Antibody substitutions against 4-hydroxybenzoyl-CoA thioesterase

The target, 4-hydroxybenzoyl-CoA thioesterase from Pseudomonadota: MENAGVETLRGVVHPWFCDSMGHMSVQHQMPLLDNAVYHLLGEFGPVTEVVGDRRLGWADVRHEIQYLHELVAGDLLVLRSGLVSVGRSSLRHRTAMVRRSDGRVCTIMEGVTVRFDLDARVSIPLTDEHRARAAGLMLPSLPQSQ

The starting antibody Fv, numbered sequentially along each chain: VH: EVKLLESGPGLVQPSQTLSLTCTVSGFSGEFYIDSWVRQPPGKGLEWIAAIRFDGSTNYNSALKSRLSINRDTSKSQVFLKMNSLQTEDTAIYFCTRLTLPWAVSYWGPGTMVTVSS VL: DIQMTQSPPSLSASLGDKVTITCQASQDIKIFLAWYQQKPGKAPRQLIRYASSLALGTPSRFSGSGSGRDFSFSISNVASEDIASYYCLQWYNGYTFGAGTKLEIK

All structures and outcomes here are computational predictions that have not been tested experimentally.

1. What does light N93->F do to the starting design, our first reference? Result: Predicted binding is greatly reduced. Light N93, in CDR-L3, only grazes target R104, and with phenylalanine there the antibody cannot be placed reliably on the target. A large, nonpolar ring may disturb this loop, but without a dependable structure the cause is uncertain.

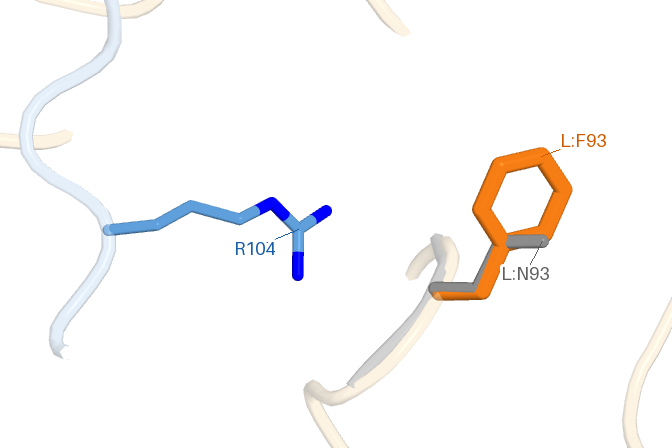
Light N93->F, overlaid on the reference pose near target R104, with the old side chain gray, the new one orange and the target blue. Only one of the repeated predictions is pictured each time, with dashes for its possible hydrogen bonds; a bond that most other predictions lack is treated as absent in the text.

2. What happens with heavy T99->E and light R49->N together? Result: The pair is predicted to stabilize the complex, and this mutant becomes the reference. In CDR-H3, heavy T99 rests against target E2, whereas glutamate brushes target M1 through A4. The light framework substitution gives up packing and a backbone hydrogen bond at target P140. Elsewhere, heavy W102 gains packing against target A4, and light S52 gains a backbone hydrogen bond to target Q144. The benefit may come from these indirect adjustments, and neither substitution can be credited alone.

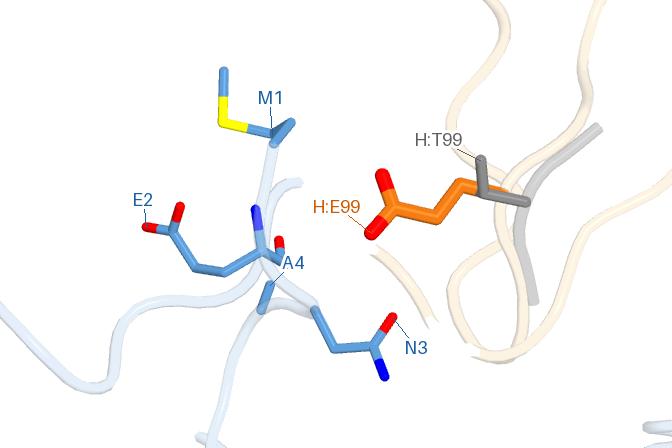
Heavy T99->E beside target M1, E2, N3 and A4.

3. How do heavy S28->E and light L56->N fare? Result: Computed binding goes down sharply. Heavy S28, in CDR-H1, skims target E2, while glutamate makes no lasting contact, perhaps because the two acids repel. In CDR-L2, light N56 keeps leucine's packing and backbone hydrogen bond with target P140. Heavy W102 loses contact with target S81. Either substitution could be responsible.

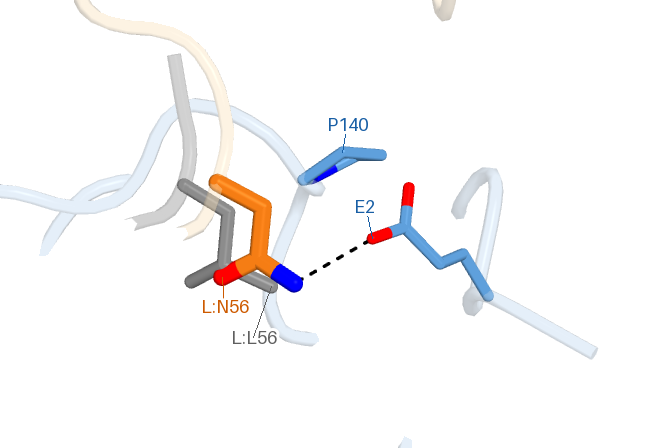
Light L56->N, shown with target E2 and P140.

4. What is the effect of heavy F27->G? Result: Predicted binding is essentially unchanged, so the reference stays. This CDR-H1 ring has no persistent target contact in the reference, and glycine only grazes target M1. Although heavy W102 loses packing against target S81 and T95, the ring at heavy 27 appears dispensable.

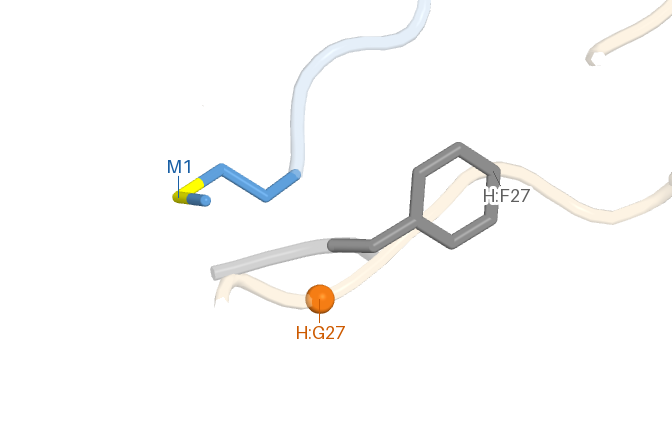
Heavy F27->G near target M1.

5. What follows from light K30->D? Result: The substitution is predicted to diminish binding severely. Light K30, in CDR-L1, lightly touches target Y67 and L68, and the shorter aspartate reaches only L68. Light F32 and Y92 both lose their packing against target H69, while heavy R52 is no longer close to the like-charged target R104. Reversing the charge may unsettle the light chain's fit around the target's L68–H69 loop.

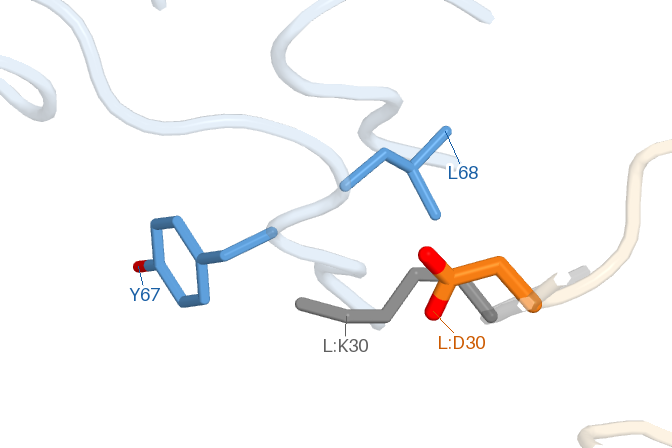
Light K30->D beside target Y67 and L68.

6. How does the mutant with heavy F31->L and light Y92->W compare? Result: The predicted effect is negative. Heavy F31, in CDR-H1, lies against target V78, V98, R100 and G103, but leucine merely skims V98. In CDR-L3, tryptophan keeps tyrosine's packing on target H69 and backbone hydrogen bond to R104, and adds packing on target L68 and R104. Light F32 trades target H69 for R104. Losing the broad ring at heavy 31 is a plausible cause, though neither substitution is tested separately.

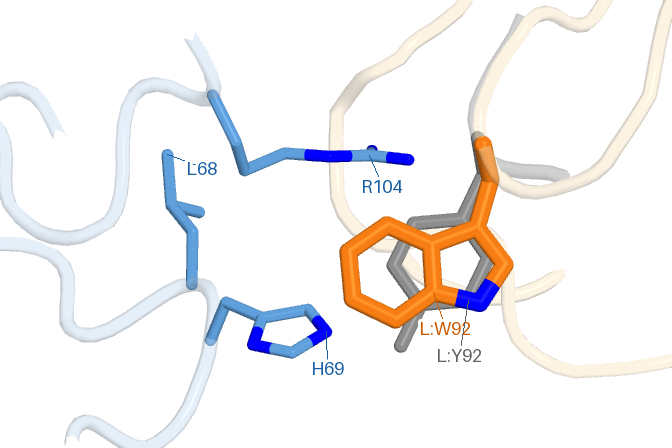
Light Y92->W with target L68, H69 and R104.

7. What does heavy Y106->A do? Result: It is predicted to destabilize the complex strongly. Heavy Y106, at the end of CDR-H3, only brushes target M1, and alanine has no stable contact. Yet the antibody shifts on the target: heavy W102 and V104 leave target P140, and light S52 loses its hydrogen bond to target Q144. This suggests that the larger side chain supports the loop's position.

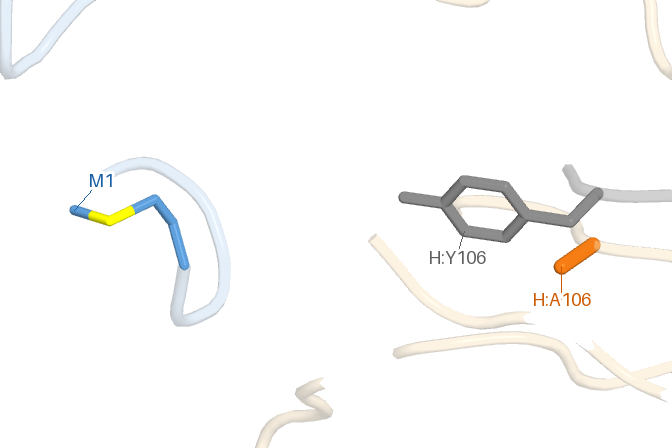
Heavy Y106->A near target M1.

8. What happens with light Y92->D? Result: Predicted binding is improved, and this mutant is the new reference. Where tyrosine packs against target H69, aspartate forms a hydrogen bond. It also keeps the backbone hydrogen bond to target R104 and adds a salt bridge to that arginine. An acid seems well matched to these two polar partners, enough to outweigh a lost hydrogen bond between heavy R52 and the backbone of target D102.

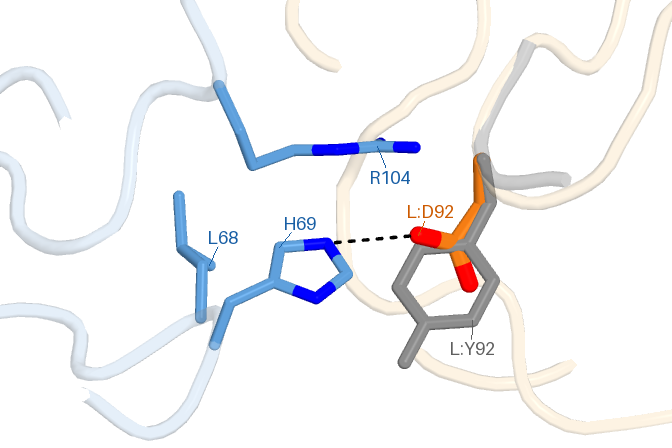
Light Y92->D with target L68, H69 and R104.

9. How does heavy F53->V fare? Result: Computed binding goes up, and the substitution is carried into the reference. In CDR-H2, phenylalanine contacts target D102 and G103, and valine only D102. Neighboring heavy D54 now settles against target S101 and D102, and heavy V2 meets target E2. Meanwhile heavy E30 loses its salt bridge to target R100, and light I31 leaves target Q66. The smaller side chain may let CDR-H2 fit this target loop more closely.

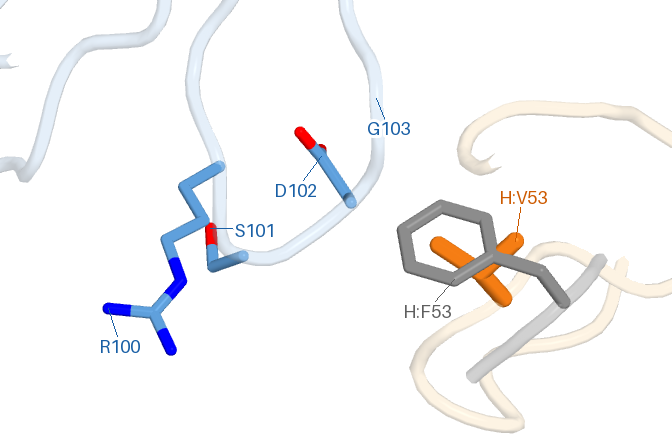
Heavy F53->V beside target R100, S101, D102 and G103.

10. What is the effect of heavy Y106->R? Result: Computed binding stays about level, and the reference is kept. Tyrosine grazes target M1 and E2, while arginine has no lasting target contact. Heavy E30 regains its salt bridge to target R100, and heavy V2 leaves target E2. Since alanine is costly here and arginine is not, a long side chain may matter more than an aromatic one.

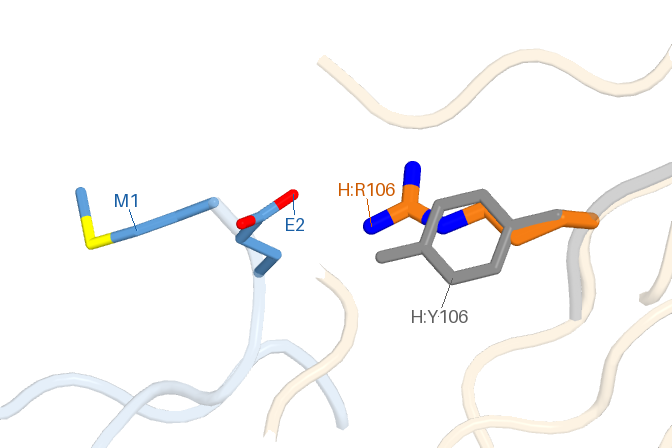
Heavy Y106->R near target M1 and E2.

11. What follows from heavy Y106->P with light K30->A? Result: The predicted effect is strongly negative. Proline loses tyrosine's faint contact with target M1 and E2, and alanine only skims target L68, against which lysine packs in this reference. Light S52 and G64 both lose backbone hydrogen bonds to target Q144. Shorter side chains have already proved costly at both positions, so either substitution could contribute, and proline may also constrain the CDR-H3 backbone.

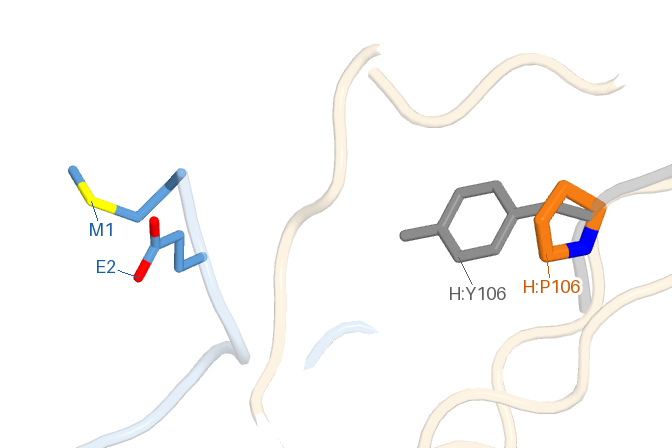
Heavy Y106->P near target M1 and E2.

12. What does heavy S28->H do? Result: The predicted effect is neutral, leaving the reference in place. In this reference, serine hydrogen-bonds to target E2. Histidine packs against that residue instead, and light L56 gains contact with target M1. The new packing may make up for the lost bond.

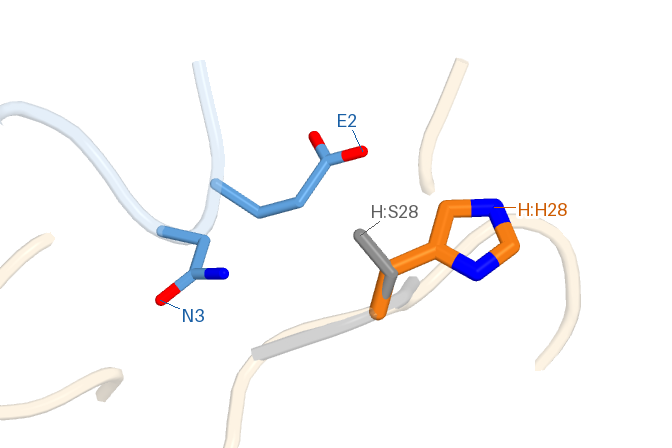
Heavy S28->H beside target E2 and N3.

13. How does heavy R52->W compare? Result: Predicted binding is about the same, and the substitution is not kept. Heavy R52, in CDR-H2, sits near target R104, placing positive charges together. Tryptophan removes that pairing and lies against target D102 and R104, but light D92 loses its salt bridge to target R104. The gains and the loss may cancel.

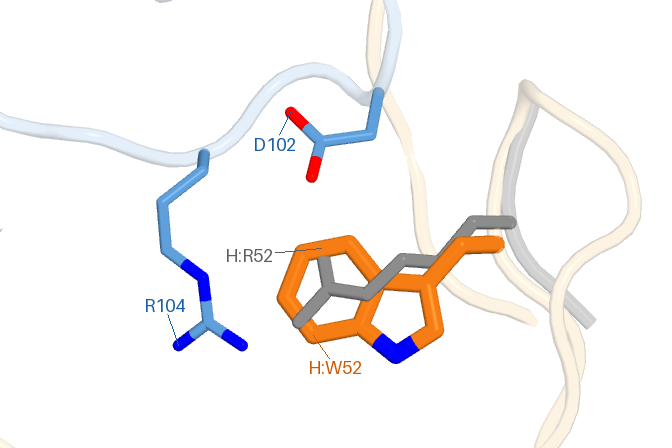
Heavy R52->W with target D102 and R104.

14. What happens with light S52->D? Result: Computed binding hardly moves, so the reference stands. Both residues at this CDR-L2 position make a backbone hydrogen bond with target Q144, which may explain the tolerance. Heavy W102 adds a backbone hydrogen bond to target S141 and light I31 returns to target Q66, while light D92 loses its salt bridge to target R104.

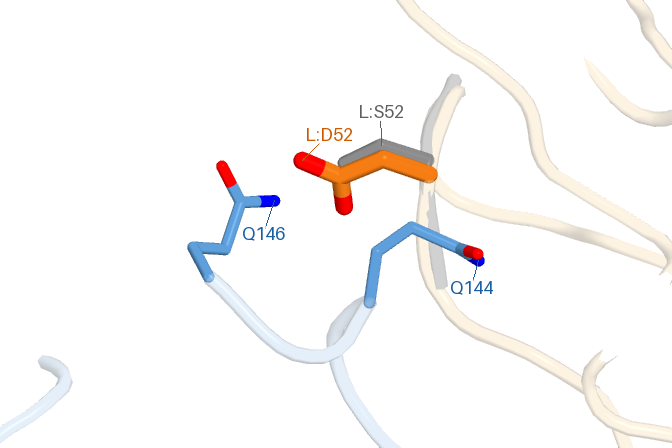
Light S52->D beside target Q144 and Q146.

15. How do heavy F27->W and heavy W102->S fare? Result: Predicted binding is heavily reduced. Either ring at heavy 27 only brushes target E2. Heavy W102, in CDR-H3, hydrogen-bonds to the backbone of target A4 and packs against target A4, R80, S81, R94, T95, A96, L139 and P140. Serine retains only P140. Heavy V2 also leaves target E2 and light G64 loses its bond to target Q144, although heavy E30 regains target R100. Removing the large indole from heavy 102 is the likeliest cause, though that substitution is not tested alone.

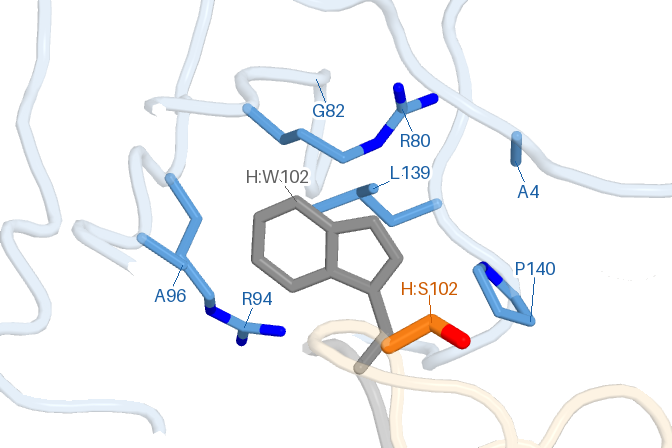
Heavy W102->S with target A4, R80, R94, A96, L139 and P140.

The best design is mutant 9, which carries heavy F53->V and T99->E with light R49->N and Y92->D. Its predicted binding is greatly improved over the start, and its interface is modelled with confidence.

Its sequence is: VH: EVKLLESGPGLVQPSQTLSLTCTVSGFSGEFYIDSWVRQPPGKGLEWIAAIRVDGSTNYNSALKSRLSINRDTSKSQVFLKMNSLQTEDTAIYFCTRLELPWAVSYWGPGTMVTVSS VL: DIQMTQSPPSLSASLGDKVTITCQASQDIKIFLAWYQQKPGKAPRQLINYASSLALGTPSRFSGSGSGRDFSFSISNVASEDIASYYCLQWDNGYTFGAGTKLEIK

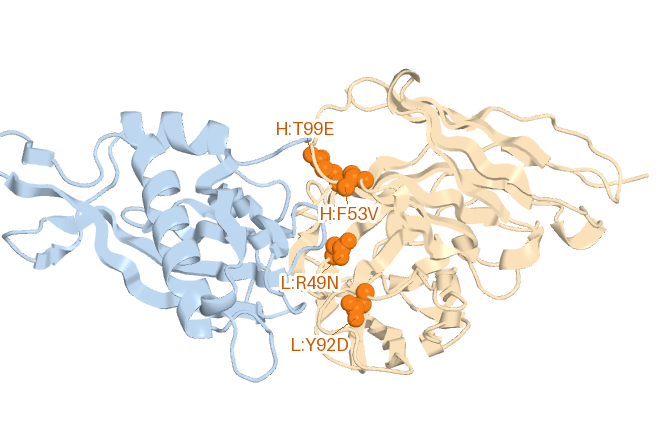
The whole final complex, with the target pale blue, the antibody pale orange and side chains that differ from the start as orange spheres.

For this target, the predictions favor broad, nonpolar contact with the strands: tryptophan at heavy 102 against target R80, R94 and A96, proline beside it at heavy 101, and phenylalanine at heavy 31 over target V78 and V98. Around that center, they favor aspartate at light 92 facing target H69 and R104, although its salt bridge can be traded for other contacts. They also favor a compact valine at heavy 53 beside target D102, and heavy E99 paired with light N49. Light K30 and F32 cover the target's L68–H69 loop, while light 52, 54 and 56 hold target P140, L142 and Q144 largely through backbone hydrogen bonds.

The predictions favor keeping a long side chain, tyrosine or arginine, at heavy 106, and leave some freedom at heavy 27, heavy 52 and light 52. They argue against phenylalanine at light 93, aspartate at light 30 and alanine at heavy 106. With less certainty, because the substitutions come in pairs, they also disfavor shrinking heavy 31 or 102 and placing an acid at heavy 28.